# Reading a Nanobody Interface Through Its Replacements

A lone phenylalanine, the only aromatic residue in a site rich in acidic side chains, sits on a strand of our target, a DUF6894 domain-containing protein from Bradyrhizobium. The binder is a nanobody of 118 residues, with three binding loops called CDR1, CDR2 and CDR3.

Target sequence: MGRYFFDVIADGELTTDEEGMILPDMASVRREVSLSLADLARDTVRREGCPRLAISVRNEDGPICEAVFQWGLETKH

Starting nanobody: EVQLVESGGGLVQPGGSLRLSCAASDYSFSFYRMGWYRQAPGKGREFVAAIFLRSGTNYADSVKGRFTISRDNSKNTVYLQMNSLRAEDTAVYYCAAARYSSPTPDYWGQGTQVTVSS

Co-folded model of the target and the binder:
Amino acid sequence: MGRYFFDVIADGELTTDEEGMILPDMASVRREVSLSLADLARDTVRREGCPRLAISVRNEDGPICEAVFQWGLETKH
Amino acid sequence: EVQLVESGGGLVQPGGSLRLSCAASDYSFSFYRMGWYRQAPGKGREFVAAIFLRSGTNYADSVKGRFTISRDNSKNTVYLQMNSLRAEDTAVYYCAAARYSSPTPDYWGQGTQVTVSS
């Protein structure tokens, strides 16, 4: 059981999570970060916006992991 | 520009339940901290609940254990499930959206009336 902070990086802008979430284990952390990234990615793709999106997870001791979504569309001639 | 539209208010007896919904008109819905606030007659607007990402929730002490905030990011909708309602919960309930790092909401809905009376 610990407190984890989910910072969002979009279009090079970092937005820090000041509140955090209490989660029981790393499996829960991985589930939260992956599902949250998927939701953010869906919104970004619908806007044809940010090609790279990340959520960086940290606890009181520092960084733990980072989930990244990157996409692109290329027209072939 | 975010537009927020609340629904689900009404009249209930003490101990009853209501579920409020708020639909948002924005492609960036998942990036917002969504929340519910309320204003009783003759009083200031007070914080009720907020949700960040999928499950980062925070509640006013007066509603903890009775109210649950949730969201469906695919439908651009946030919900407030209100259980064990009391007369003191009577108020206009407002949906609000804040930019990610903002301590206060940037956008407000029109409000929906909740009345708890026997």

Every structure and outcome here comes from computation, and none from a binding measurement. Residues are numbered sequentially along each chain, without an antibody numbering scheme. Each variant is built on the running best and compared with it, beginning with the starting nanobody.

## Variant 1: R54S

Q: The binder's Arg54, in CDR2, lies against Leu35, Ser36 and Asp39 on a target helix and forms a salt bridge with that aspartate. Does R54S leave predicted binding unchanged?

A: No, predicted binding drops sharply, and the running best stays. The variant cannot be placed reliably on the target. Serine has neither the charge nor the reach of arginine, so it probably gives up both the bridge and the packing.

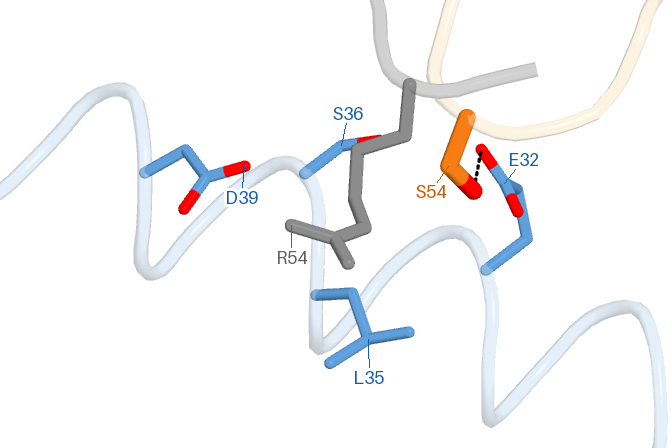
R54S, with the old side chain in gray, the new one in orange, and target residues Glu32, Leu35, Ser36 and Asp39 in blue. Here and below, any dashes link polar atoms that lie close in one sampled model; the description keeps to bonds found in a majority of the models.

## Variant 2: F52H

Q: Phe52, in CDR2, only grazes the target's Phe6, Asp17 and Met21. If the binder carried F52H, would its predicted binding get stronger?

A: Yes, it is predicted to get much stronger, and this becomes the running best. His52 hydrogen-bonds to the target's Asp17 and Glu19 and rests against Glu19 and Gly20. Histidine keeps a flat ring but adds nitrogens that can donate hydrogen bonds, which likely suits this acidic loop.

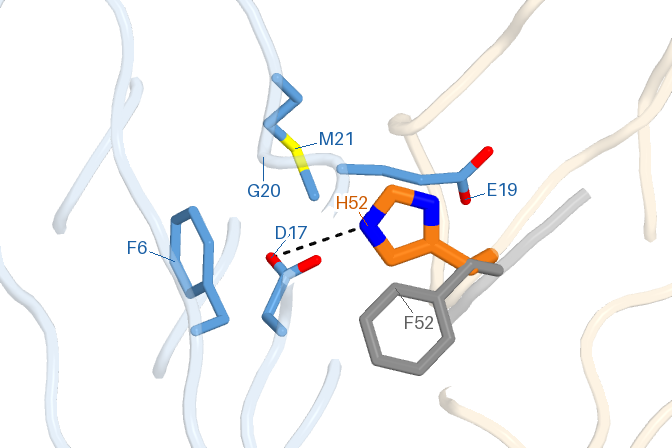
F52H beside target residues Phe6, Asp17, Glu19, Gly20 and Met21.

## Variant 3: L53G, G56L, S101G

Q: In CDR2, the binder's Leu53 nestles against the target's Phe6, Met21 and Ser36, while Gly56 brushes Met21. Ser101, in CDR3, skims the target's Thr15 and Thr16. Could L53G, G56L and S101G give a tighter modelled hold?

A: No, the modelled hold is far looser, and none is kept. No dependable arrangement of the complex emerges. Removing the hydrophobic side chain at position 53 is a plausible cause, but this variant cannot separate the replacements.

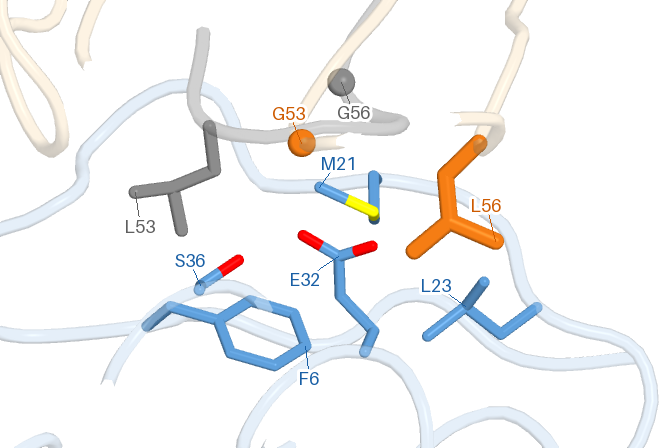
L53G and G56L near target residues Phe6, Met21, Leu23, Glu32 and Ser36.

## Variant 4: A98G

Q: Ala98, in CDR3, has no lasting contact with the target. Will the target be bound less tightly in the prediction after A98G?

A: No, it is predicted to be bound more tightly, so A98G joins the running best. Gly98 makes no lasting contact either. Elsewhere, the binder's His52 settles against target Asp17, while its Tyr100 leaves target Val8. Glycine may let the loop adjust, though the contacts do not clearly explain the gain.

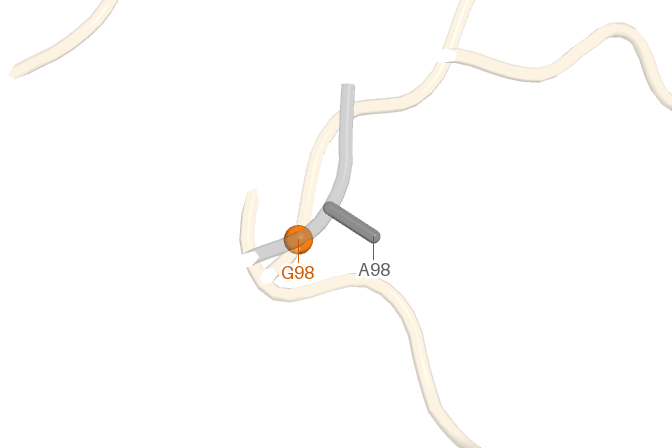
A98G, with no target residue near enough to be drawn.

## Variant 5: S101A

Q: Ser101, in CDR3, lightly touches the target's Thr15, Thr16 and Glu18. Does S101A leave computed binding unchanged?

A: No, computed binding falls steeply, and serine stays. Ala101 still grazes Thr16 and Glu18, and the binder's Arg54 gains contact with target Ser36. In CDR1, however, Phe29 loses its backbone hydrogen bond to target Asp43, and Phe31 and Arg33 lose packing against target Val8 and Glu19, respectively. The hydroxyl may help position the loops, since its direct contacts seem too slight to explain this.

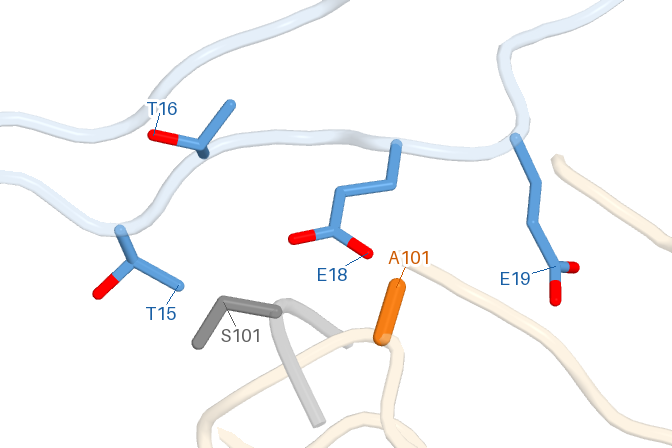
S101A alongside target residues Thr15, Thr16, Glu18 and Glu19.

## Variant 6: S55G

Q: Ser55, in CDR2, hydrogen-bonds to the target's Glu32 through both backbone and side chain. If the binder carried S55G, would we expect stronger binding?

A: No, we would expect much weaker binding, so the replacement is dropped. The model finds no convincing way to seat this binder. Glycine removes the hydroxyl and frees the backbone, either of which could undo the pairing with Glu32.

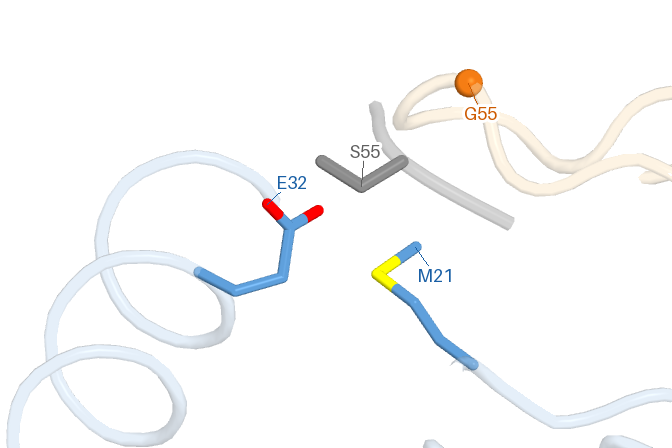
S55G next to target residues Met21 and Glu32.

## Variant 7: F31I, R33H, S55L

Q: In CDR1, Phe31 presses against the target's Val8, Leu40 and Leu53, and Arg33 forms a salt bridge with target Glu19. Ser55, in CDR2, bonds to target Glu32. Could F31I, R33H and S55L tighten the predicted hold?

A: No, the predicted hold loosens greatly, and the running best stands. Ile31 only skims target Leu40 and Asp43, His33 has no stable contact, and Leu55 meets Glu32 without hydrogen bonding. CDR1 also loses its links to target Arg47 and a backbone bond to Asp43. The binder's Tyr32 now reaches target Val8 and Thr15, and its Arg54 bridges to Glu32, but these gains apparently cannot offset the combined losses.

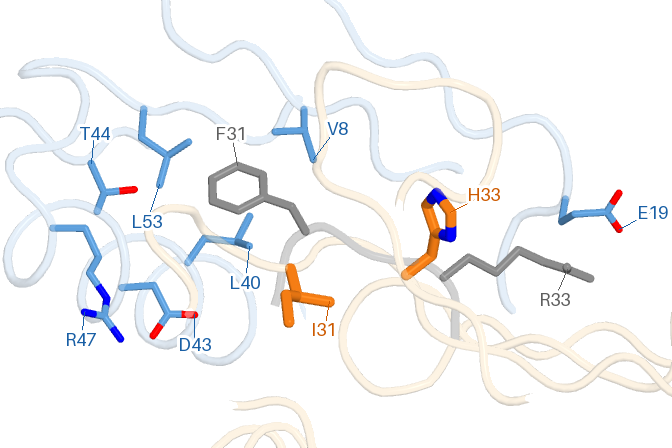
F31I and R33H among target residues Val8, Glu19, Leu40, Asp43, Thr44, Arg47 and Leu53.

## Variant 8: Y27L, S28E, P103S

Q: In CDR1, Tyr27 leans on the target's Arg47, and Ser28 hydrogen-bonds to it. Pro103, in CDR3, has no regular target partner. Will modelled binding be less tight after Y27L, S28E and P103S?

A: No, modelled binding is tighter, and all three enter the running best. Glu28 forms a salt bridge with Arg47 and lies against target Asp43, while Leu27 and Ser103 make no lasting contact. The binder's Phe31 trades target Leu53 for Thr44. The new charge pair is an attractive explanation, but no variant isolates it.

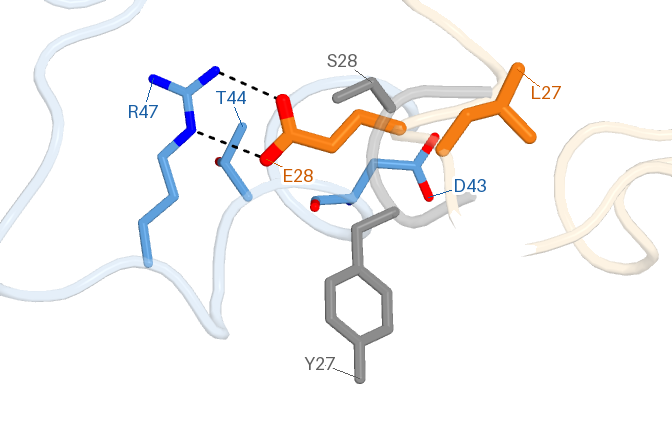
S28E and Y27L near target residues Asp43, Thr44 and Arg47.

## Variant 9: L53G, R54F, S101R

Q: The binder's Leu53 contacts target Phe6, Met21 and Ser36. Its neighbor Arg54 engages target Glu32, Leu35 and Asp39, and Ser101 in CDR3 brushes target Thr15 and Thr16. Do L53G, R54F and S101R leave predicted binding unchanged?

A: No, predicted binding goes far down, and the set is discarded. The binder's placement is too uncertain to read contacts from. Losing hydrophobic packing and a salt bridge together would fit the earlier results, though each replacement's share is unknown.

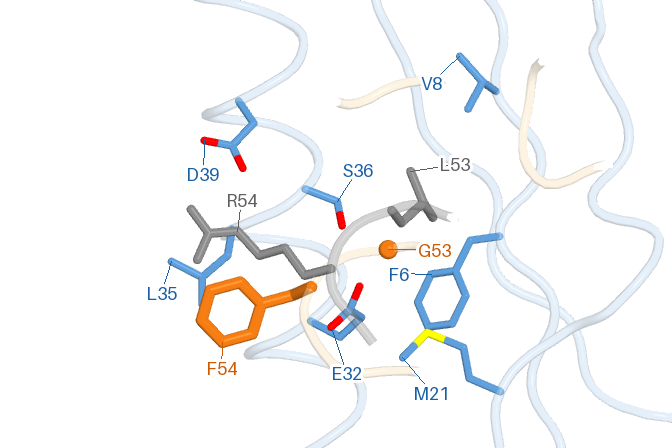
R54F and L53G with target residues including Phe6, Met21, Glu32, Leu35, Ser36 and Asp39.

## Variant 10: S30K, R33K, S55L

Q: Ser30, in CDR1, hydrogen-bonds to the target's Asp43 and to the backbone of its Asp39. The binder's Arg33 and Ser55 pair with target Glu19 and Glu32, respectively. With S30K, R33K and S55L, would computed binding get stronger?

A: No, computed binding would weaken greatly, and nothing carries forward. No trustworthy complex results. Lysines might seem suited to an acidic surface, but charge alone probably cannot replace the close fit of small hydroxyls and arginine's broad tip. No single replacement can be blamed.

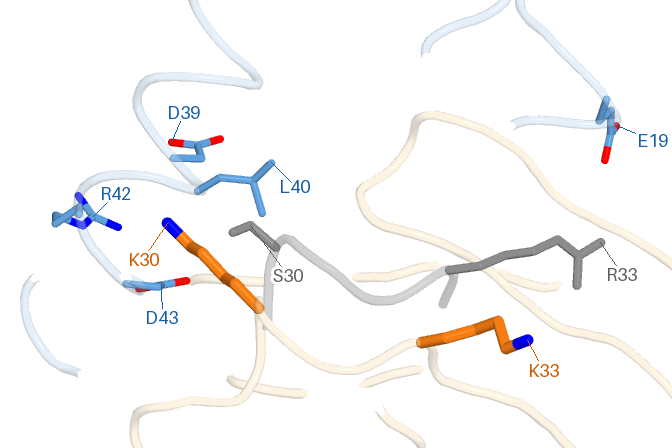
S30K and R33K beside target residues Glu19, Asp39, Leu40, Arg42 and Asp43.

## Variant 11: H52T

Q: In the running best, His52 of CDR2 rests on the target's Asp17 and hydrogen-bonds to it. Could H52T give a tighter predicted hold?

A: No, the predicted hold is much looser, so histidine remains. The model leaves the bound position unresolved. Threonine can donate a hydrogen bond but is shorter and branched. Since phenylalanine also fares worse than histidine, this position seems to need reach and polarity together.

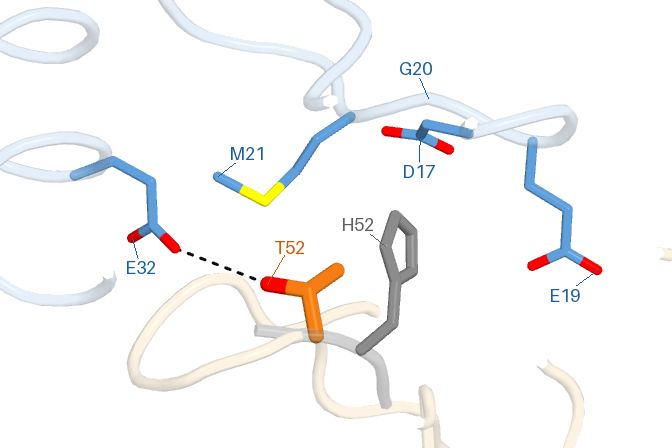
H52T among target residues Asp17, Glu19, Gly20, Met21 and Glu32.

## Variant 12: G56L

Q: Gly56, in CDR2, makes only glancing contact with the target's Met21. Will the target be bound less tightly in the model after G56L alone?

A: Yes, far less tightly by prediction, and glycine is retained. Leu56 packs against target Phe6 and Met21, and the binder's Phe31 and Leu53 gain hydrophobic contacts too. Yet its His52 loses the hydrogen bond to target Asp17, its Glu28 and Arg33 lose packing, and its Arg54 approaches the like charge of target Arg31. The added bulk probably shifts the binder away from its polar partners.

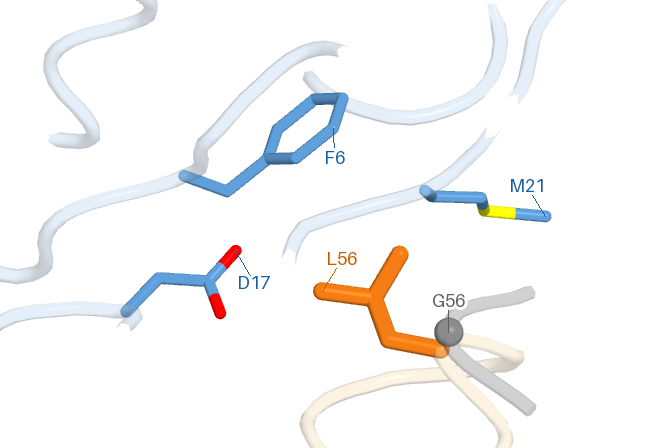
G56L next to target residues Phe6, Asp17 and Met21.

## Variant 13: R33M, S55E, S101Y

Q: Across the binder's three loops, Arg33 bridges to target Glu19, Ser55 bonds to target Glu32, and Ser101 skims target Thr15 and Thr16. Do R33M, S55E and S101Y leave expected binding unchanged?

A: No, expected binding falls a long way, and the running best holds. There is no reliable structure to inspect. Methionine cannot form a salt bridge, glutamate may repel Glu32, and tyrosine may crowd CDR3, so any of them could contribute.

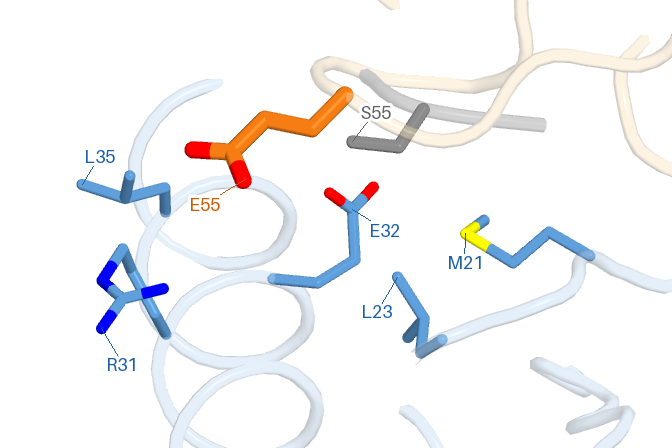
S55E near target residues Met21, Leu23, Arg31, Glu32 and Leu35.

## Variant 14: E28D, S30T, F31Y

Q: In CDR1, Glu28 pairs with target Arg47, Ser30 bonds to target Asp39 and Asp43, and Phe31 sits among target Val8, Ala10, Leu40 and Thr44. If the binder carried E28D, S30T and F31Y, would predicted binding strengthen?

A: No, it is predicted to weaken severely, and all three are set aside. The binder finds no well-defined position. Each replacement is conservative, shortening a chain or adding a methyl or hydroxyl, so their joint cost suggests a close fit somewhere along this stretch.

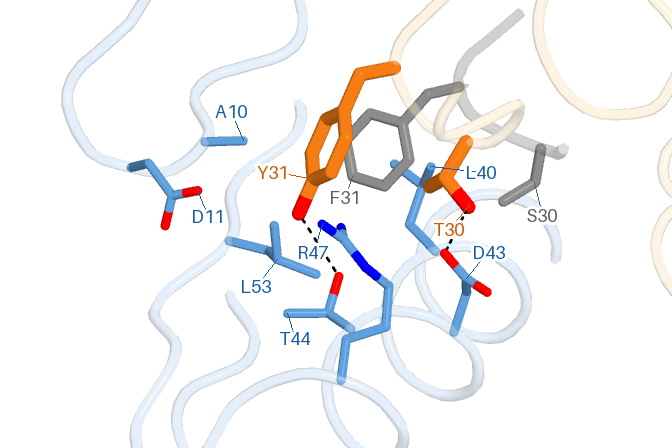
F31Y and S30T with target residues including Ala10, Leu40, Asp43 and Thr44.

## Variant 15: S55D

Q: The binder's Ser55 offers its hydroxyl and backbone to Glu32, a helix residue of the target. Could S55D tighten the computed hold?

A: No, the computed hold is far looser, and serine stays. The complex is too uncertain to show new contacts, but aspartate would likely set one negative charge against another. Together with the glycine, leucine and glutamate variants, this points to a need for a small hydrogen-bond donor.

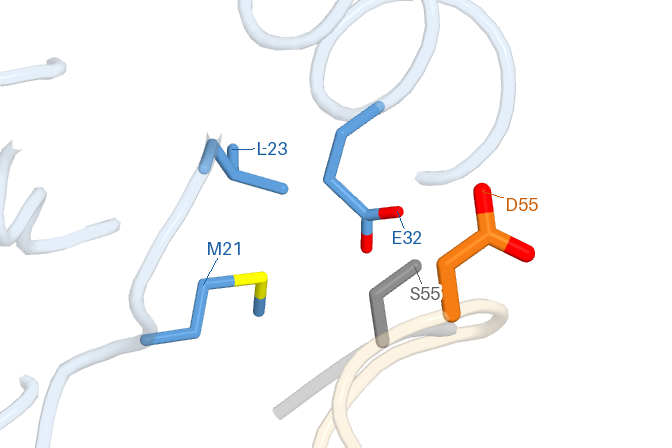
S55D beside target residues Met21, Leu23 and Glu32.

## Variant 16: Y100D

Q: Tyr100, in CDR3, hydrogen-bonds to the backbone of the target's Phe6 and lies along its Thr15, Thr16 and Asp17. Will predicted binding be less tight after Y100D?

A: No, it is predicted to be about equally tight, and the running best keeps tyrosine. Asp100 makes no lasting target contact, while the binder's Ser101 gains one with target Glu19. The contacts do not explain why so little changes, but a residue that touches the target extensively may still be dispensable.

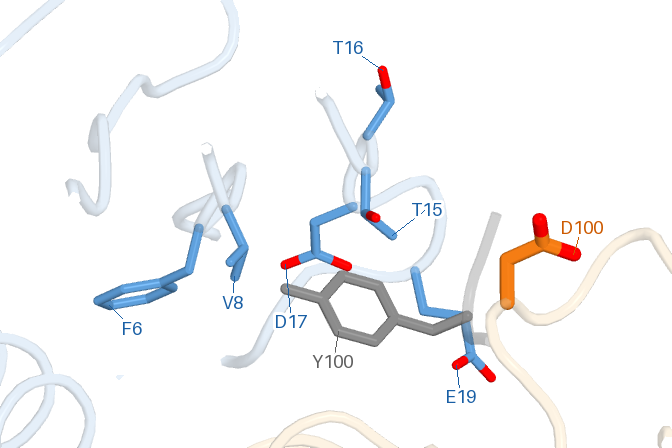
Y100D among target residues Phe6, Val8, Thr15, Thr16, Asp17 and Glu19.

## What this target wants from a binder

The overall best carries Y27L, S28E, F52H, A98G and P103S. It is predicted to bind far better than the starting nanobody, and its interface is modelled with confidence.

Final sequence: EVQLVESGGGLVQPGGSLRLSCAASDLEFSFYRMGWYRQAPGKGREFVAAIHLRSGTNYADSVKGRFTISRDNSKNTVYLQMNSLRAEDTAVYYCAAGRYSSSTPDYWGQGTQVTVSS

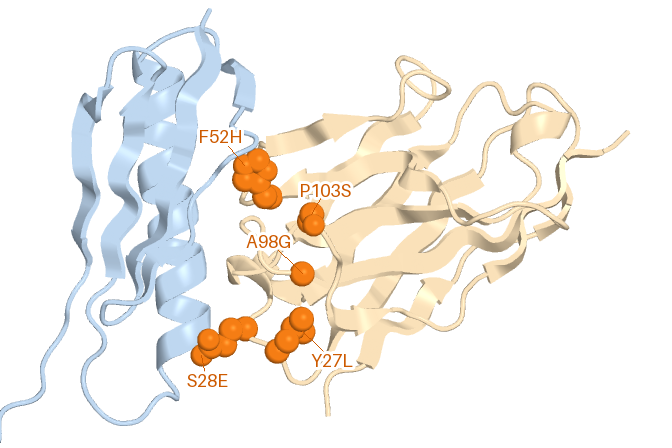
The whole final complex, with the target in pale blue, the binder in pale orange, and side chains that differ from the start as orange spheres.

The predictions favor an interface carried by CDR1 and CDR2, with well-placed partners for the target's acids. Single replacements give the clearest support to histidine at binder position 52 for target Asp17, arginine at 54 for Asp39, and serine at 55 for Glu32.

Contacts and grouped replacements suggest, less firmly, glutamate at 28 for target Arg47, serine at 30 for Asp43, and arginine at 33 for Glu19. They also favor hydrophobic side chains at 31 and 53: phenylalanine against target Val8 and Leu40, and leucine against target Phe6 and Met21. In CDR3, Gly98 and Ser101 are preferred despite little direct contact, while Tyr100 appears replaceable.

The predictions argue against an acid at 55, bulk at 56, and trimming the side chains at 52 or 54. On this surface, they disfavor extra hydrophobic contact that comes at the expense of hydrogen bonds and charge pairs.